# A nanobody against a Methylocystis TfoX domain, mutant by mutant

Let's begin with a single threonine. It sat at the end of a helix in our target, a TfoX N-terminal domain-containing protein from Methylocystis, and all three binding loops of the starting nanobody reached it.

Here is the target: MASDPALVERLRSILANHPHVEARRMFGGVCFTLNGNMCVGVHNKNLILRVGETRAEELLTREGVMPMDLTGKVMKGRATILPEAIRTDAQLTSYTQFAVDFVETLSPK

And the starting nanobody: QLQLQESGPGLVKPSETLSLTCTVSGGSIGERYVLWGWIRQPPGKGLEWIGHISSRGFPRYNPSLENRVTISVDTSKNQFSLKLSSVTAADTAVYYCARKEPYYGGNVLLYIKYRGQGTLVTVSS

The two are predicted to dock like this:
């Protein structure tokens, strides 16, 4: 129910050498923070990205990308990536990097 | 009720630019988190996705056509458009504009819930 362990371990591997990344258990899934800010997460088998409003809306044009909706309202600046869009580690790394690039611009918490 | 209507010339000469407009009524083209798309059906063949654009102006195109395609949105007129340059007889088709569902995955054509009636564009000398 919470998160796919295989995807979590793939993310952990991709982020292993990135300074200031921490994994946290969250209600409903697993979240990786960067400098204390939510960066990427796993909910069920889906990758959750924090990429900012402009990038999120650009990514929506891609197959396998959906708006993130946890409360009946779309969470601005976030995107949900379906498993078929991250089958390879190259795809997963590419999507994860969008979130890293955005979150690096935020003030540390 | 949401309605989409294609308009534009039905006859285009080879090497010229095919130009179509889709007028949206009964809804706003500015609705966020939806995509406005173009598809076509050549005679005797299946549907082909041409491309789509978000209300914020971010386009994505079929790679086989992307060198020749421009899709634009005009929120003030509640319209979006297609330009396909350097046409040949192979571009003869019925062209449809469409609104695509949010939350899609897999084949992009399966997520078209609303589309226009279509307009035939013939490429001929």
């Amino acid at each position: 129910m919470a998160s796919d362990p295989a995807l979590v371990e793939r993310l952990r591997s991709i982020l292993a050498n990135h300074p200031h990344v921490e994994a946290r258990r969250m209600f409903g899934g697993v979240c990786f923070t960067l400098n204390g800010n939510m960066c990427v997460g796993v909910h069920n088998k889906n990758l959750i990205l924090r990429v900012g409003e402009t990038r999120a809306e650009e990514l929506l044009t891609r197959e396998g990308v959906m708006p993130m909706d946890l409360t009946g309202k779309v969470m601005k600046g976030r995107a949900t990536i379906l498993p078929e869009a991250i089958r390879t580690d190259a795809q997963l790394t590419s999507y994860t990097q969008f979130a890293v690039d955005f979150v690096e611009t935020l003030s540390p918490k | 009720q949401l309605q989409l209507q294609e308009s534009g010339p039905g006859l285009v000469k080879p090497s010229e630019t095919l130009s179509l407009t889709c007028t949206v009524s009964g809804g706003s083209i500015g609705e966020r988190y939806v995509l406005w798309g173009w598809i076509r059906q050549p005679p005797g063949k299946g549907l082909e996705w041409i491309g789509h654009i978000s209300s914020r102006g971010f386009p994505r195109y079929n790679p086989s056509l992307e060198n020749r395609v421009t899709i634009s949105v005009d929120t003030s007129k509640n319209q979006f458009s297609l330009k396909l340059s350097s046409v040949t007889a192979a571009d003869t088709a019925v062209y449809y504009c469409a609104r695509k569902e949010p939350y899609y995955g897999g084949n992009v054509l399966l997520y078209i819930k609303y589309r226009g009636q279509g307009t035939l564009v013939t490429v001929s000398s």

Numbering runs sequentially along each chain, with no antibody scheme, which makes that threonine T61. On the same target helix lay L60 and the acidic E53, E57 and E58, and beyond it ran a loop carrying M66 and P67.

Every structure here was predicted, and every change in binding was judged from those models, never measured. Each mutant was compared with its parent, the best design up to that point.

## 1. S54M

In the nanobody's CDR2, S54 only grazed target T61. With methionine there, computed binding stayed about level. The longer side chain lay against target E57, L60 and T61, and binder R60 gained a salt bridge to target E58, but contacts with target T54 and M66 disappeared. Gains and losses may have cancelled, and the parent was kept.

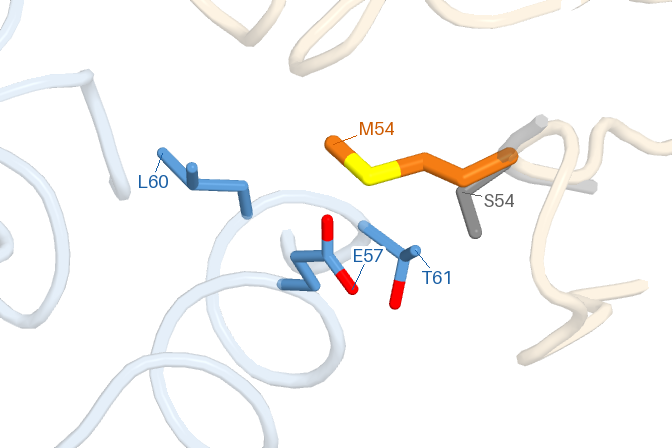
S54M, with the old side chain in gray, the new one in orange and target E57, L60 and T61 in blue. In every panel, a dashed line is a polar contact in that particular model; the text goes by what most predictions agree on, which may be fewer bonds.

## 2. Y33W + L35Q + R60L

In CDR1, Y33 rested on target L60, P67 and V74, and L35 on T61. CDR2's R60 hydrogen-bonded to that threonine and touched target R62. Computed binding fell sharply, and the mutant could not be placed reliably on the target. Disturbing two partners of T61 may have been costly, though the bulkier tryptophan was also a suspect.

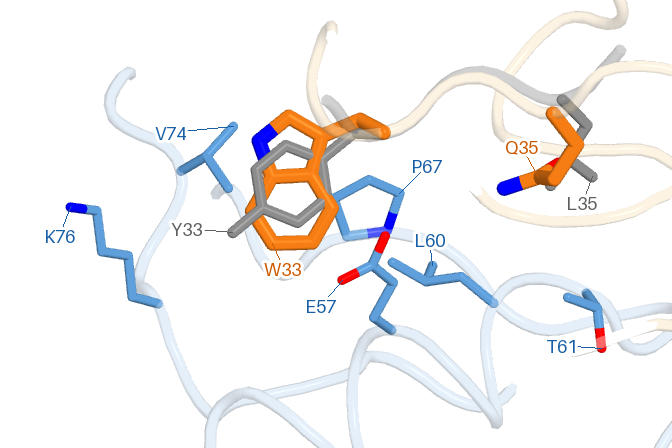
Y33W and L35Q beside target L60, T61, P67 and V74.

## 3. Y33E + F58N + G105T

Binder Y33 covered its nonpolar patch, F58 lay along target T54, E57 and E58, and G105 in CDR3 brushed target G64 and E84. This combination sent computed binding far down, leaving no trustworthy pose. Exchanging two rings for polar groups plausibly cost packing, and the glutamate would have faced an already acidic helix.

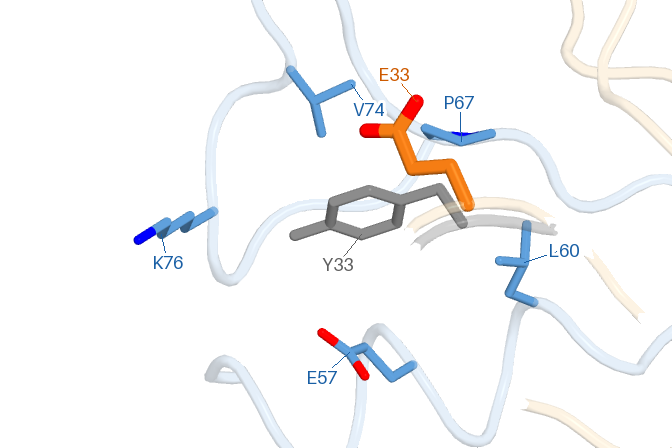
Y33E with target E57, L60, P67 and V74.

## 4. F58Y

Now consider adding just a hydroxyl to binder F58, the ring against target T54, E57 and E58. Computed binding dropped steeply. No dependable complex emerged to show why, but this substitution alone was enough. Perhaps the ring's tip had no room for an oxygen, or buried it without a hydrogen-bond partner.

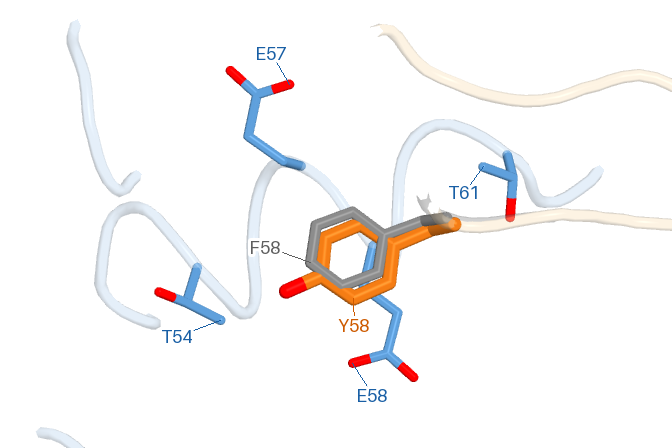
F58Y among target T54, E57, E58 and T61.

## 5. R56N + R60M + Y104R

Binder R56 formed a salt bridge with target E57, while binder R60 and Y104 both hydrogen-bonded to target T61, the tyrosine to its backbone. The result was a large fall in computed binding, with the placement uncertain. Several polar links were probably disrupted together, and their shares could not be separated.

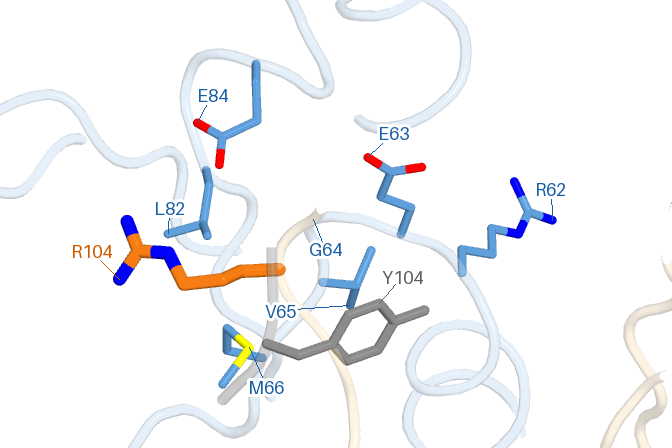
Y104R near the target loop from R62 to M66.

## 6. G106K

G106, in CDR3, made only glancing contact with target E63. Lysine left computed binding essentially unchanged, so it was not carried forward. It did reach target E84, but a flexible, probably exposed side chain may have gained little from meeting an opposite charge.

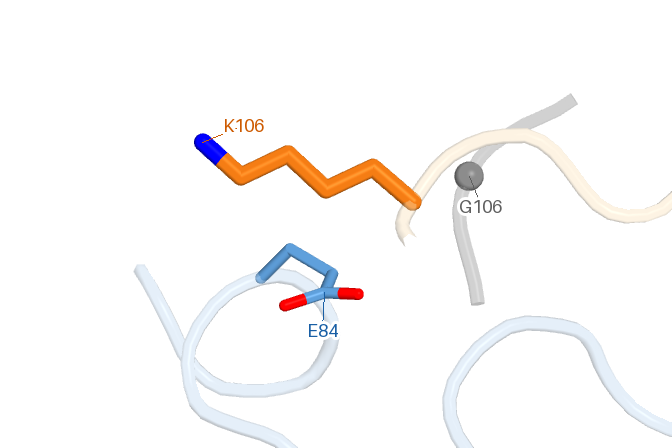
G106K next to target E84.

## 7. V108Y

Nearby, binder V108 also just skimmed target E63. Computed binding went up with tyrosine, and this mutant became the parent. Y108 itself found no stable contact, while binder Y103 gained target V74 and let go of M66. The contacts did not clearly explain the rise, which may have come from a shift in CDR3.

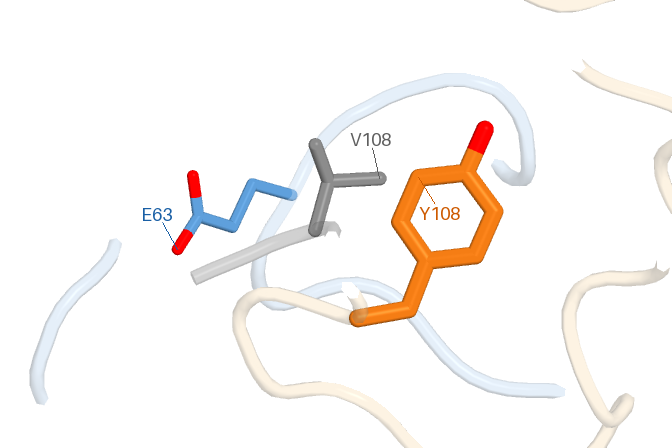
V108Y alongside target E63.

## 8. Y33F + F58Y + N107H

Here binder Y33, on the nonpolar patch, gave up a hydroxyl, and F58, on the helix, acquired one. N107 in CDR3 had lightly touched target E63. Computed binding plunged, and no convincing arrangement was found. F58Y had done as much alone, so the result said little about the other two substitutions.

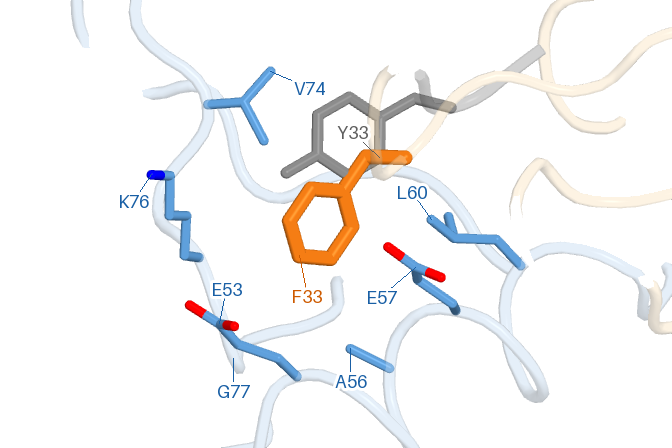
Y33F surrounded by target E57, L60, V74 and K76.

## 9. R56Y + R60I + G105A

In this parent, R56 paired with target E57, R60 leaned on target T61, and G105 shared a backbone hydrogen bond with target G64. Computed binding went down a long way, without a reliable model of the complex. Branched isoleucine may have fitted poorly beside the threonine, or alanine may have strained a turn that glycine allowed.

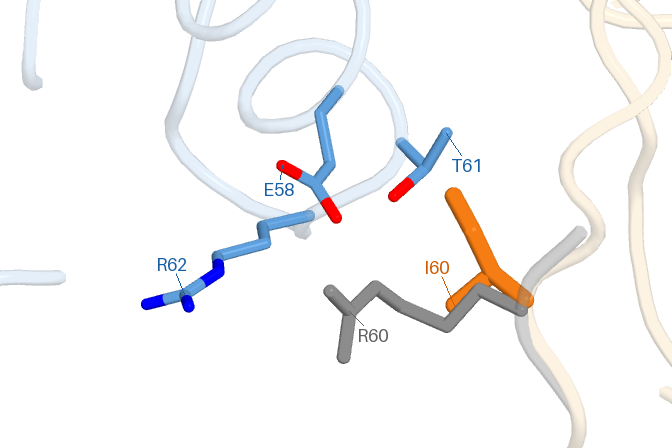
R60I facing target E58, T61 and R62.

## 10. P102Y + N107G + L109G

All three substitutions lay in CDR3. P102 grazed target M66 and P67, N107 grazed target E63, and L109 had no lasting contact. Computed binding rose, making this the new parent.

Y102 packed against target M66 and P67 and hydrogen-bonded to the backbone of L60. Binder G107 made no steady contact, and G109 just reached target M66. Binder Y104 gained packing on target M66 and D69 and a hydrogen bond to the backbone of P67. In exchange, binder Y103 left target D69 and V74, and binder H52 lost its packing on T61. The new tyrosine was the likeliest contributor, although the glycines may have helped the loop settle.

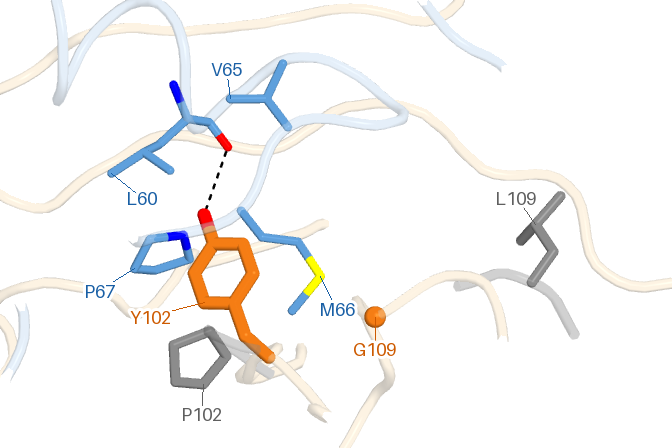
P102Y and L109G with target L60, V65, M66 and P67.

## 11. Y33W + F58R + Y108N

Three binder rings were replaced: Y33 on target L60 and V74, F58 on target E57 and E58, and Y108, which by now touched target L82. Computed binding fell heavily, and the pose became uncertain. Arginine might seem a natural partner for those glutamates, but any attraction apparently failed to offset the altered packing.

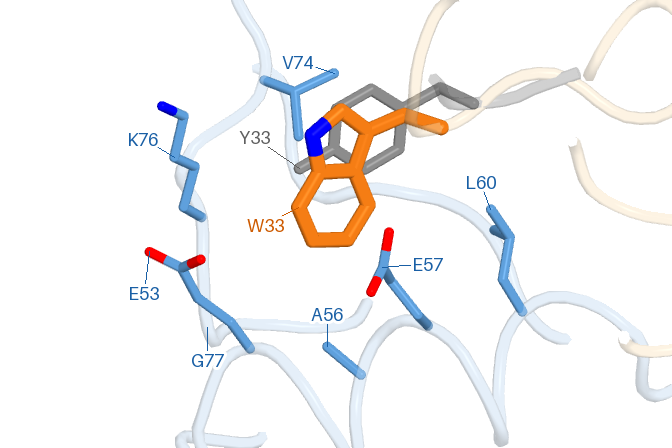
Y33W amid target E57, L60, V74 and K76.

## 12. R56L

Binder R56 both lay against target E57 and paired with its charge. What would leucine do? Computed binding hardly moved, and the parent stayed. L56 kept the packing without the salt bridge, suggesting that nonpolar contact with the glutamate's stem could serve about as well.

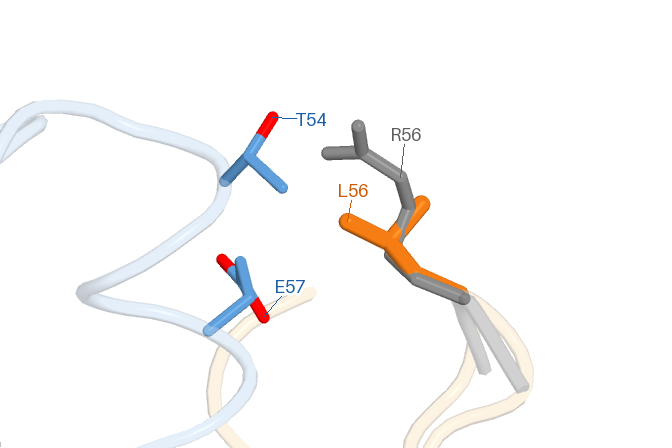
R56L beside target T54 and E57.

## 13. L35A + R56H + Y108N

Binder L35, R56 and Y108 touched target T61, E57 and L82, respectively. A steep decline in computed binding followed, with no credible pose. Since the salt bridge had been dispensable, likelier causes were a gap left by alanine, a poor fit for histidine or the polar asparagine near L82.

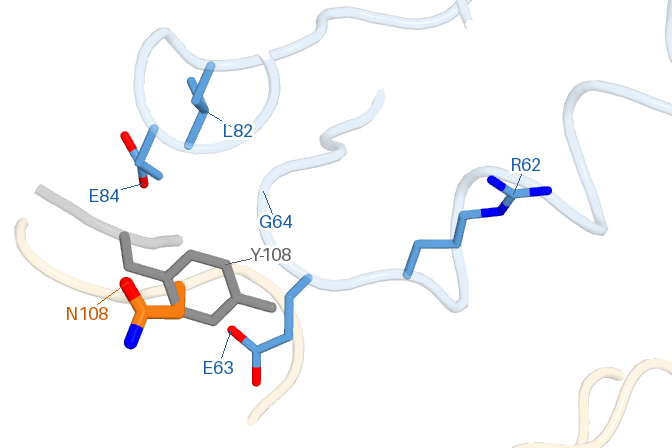
Y108N near target E63, G64, L82 and E84.

## 14. S54Y + R56N + Y104Q

In CDR2, S54 skirted target T61 and R56 held target E57. Binder Y104 spanned target M66, P67 and D69, bonding to the proline's backbone. Computed binding dropped far below the parent's, and the docking was unresolved. Glutamine probably could not replace the broad ring, and a tyrosine at 54 may have crowded the helix.

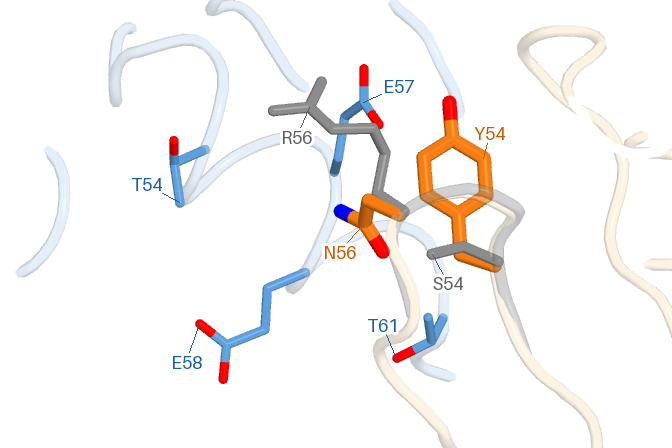
S54Y and R56N with target T54, E57, E58 and T61.

## 15. P59L + R60Y + Y102I

Binder P59 scarcely met target T61, whereas R60 pressed against it. Binder Y102 bridged the backbone of target L60 and the M66 and P67 side chains. These substitutions took computed binding sharply down. No firm pose remained, but isoleucine could not have made the tyrosine's hydrogen bond, and the other changes may have distorted CDR2.

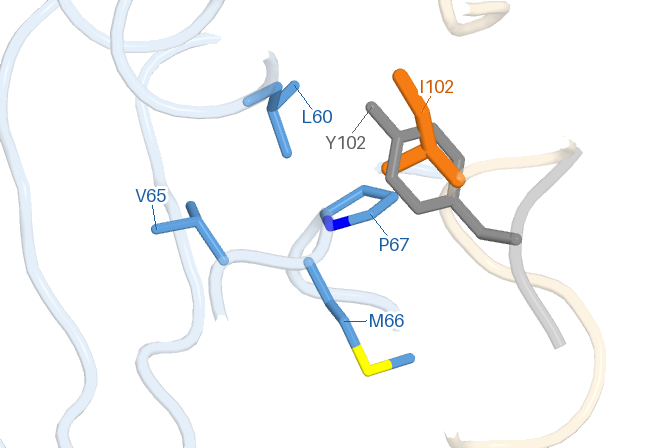
Y102I by target L60, V65, M66 and P67.

## 16. G107N + Y108V + Y111R

Of these CDR3 residues, only Y108 had a steady partner, target L82. Two substitutions restored starting residues, and Y111R added a charge. Computed binding went up, and the mutant took over as parent.

V108 touched both M66 and L82 on the target, while binder N107 and R111 made no stable contact. Valine may have suited this nonpolar spot once the loop had rearranged, though an indirect effect of either other substitution was also possible.

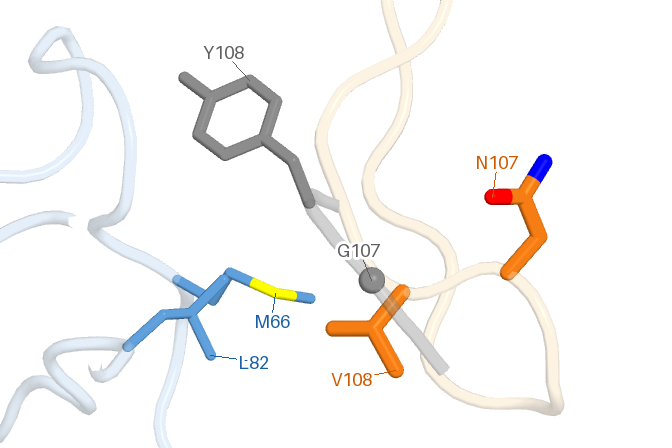
Y108V and G107N with target M66 and L82.

## 17. F58K + R60Y + Y103F

Binder F58 sat on target E57 and E58, R60 hydrogen-bonded to target T61, and Y103 only brushed target M66. Computed binding went far down, with no reliable placement. As in mutant 11, a positive charge at 58 came with a large loss, consistent with a need for the phenyl ring, although R60Y could also have been responsible.

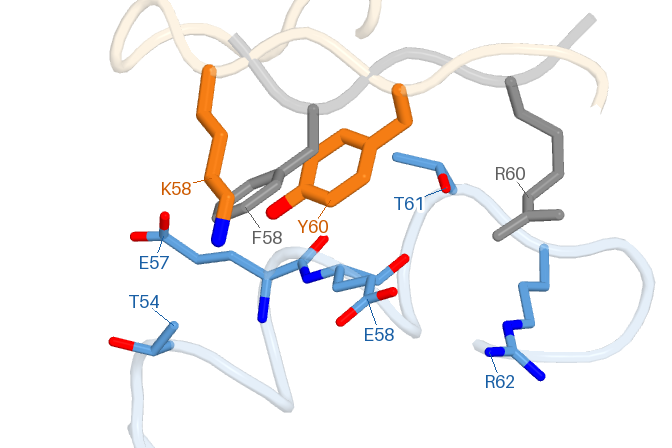
F58K and R60Y along target E57, E58, T61 and R62.

## 18. L35H + Y102W + Y104F

Binder L35 touched target T61, while Y102 and Y104 hydrogen-bonded to the target backbone at L60 and P67. Computed binding fell by a wide margin, and the complex was poorly defined. Both CDR3 positions stayed aromatic, so the missing hydroxyls may have mattered, as may tryptophan's bulk or the polar histidine.

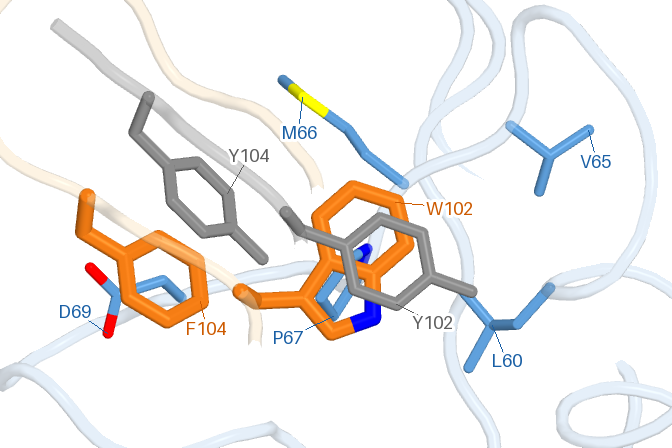
Y102W and Y104F against target L60, M66, P67 and D69.

## What this target wants from a binder

Mutant 16 was the best design overall, with computed binding far above the start's. Its net substitutions were P102Y + L109G + Y111R.

Here is its sequence: QLQLQESGPGLVKPSETLSLTCTVSGGSIGERYVLWGWIRQPPGKGLEWIGHISSRGFPRYNPSLENRVTISVDTSKNQFSLKLSSVTAADTAVYYCARKEYYYGGNVGLRIKYRGQGTLVTVSS

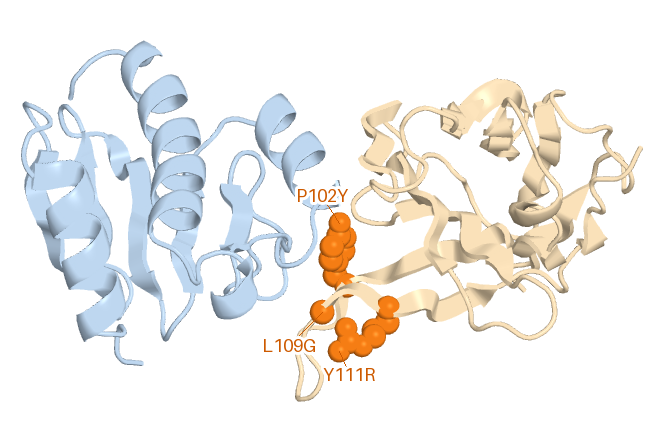
The whole final complex, with the target in pale blue, the binder in pale orange and side chains that differ from the start as orange spheres.

On the target helix, the predictions favored enclosing T61 with a leucine at binder position 35 and hydrogen bonds from H52 and R60. They favored a plain phenyl ring at binder 58 against target E57 and E58, and a tyrosine at binder 33 over target L60, P67 and V74. Binder R32 and R56 paired with target E57, though leucine did about as well at 56.

On the target loop, they favored tyrosines at binder 102 and 104, each covering M66 and P67 while hydrogen-bonding to the target backbone. A nonpolar residue at binder 108 reached target L82, and its preferred size seemed to depend on the rest of CDR3.

The clearest thing to avoid was F58Y. Every mutant that altered binder 33, 35, 60 or 104, or replaced Y102, also lost much computed binding, but always alongside other substitutions, so those warnings were less certain. Extra contacts from binder 54 or 106 brought no predicted gain. Above all, the predictions favored keeping the close fit around the target's threonine and laying hydrogen-bonding rings across the loop beside it.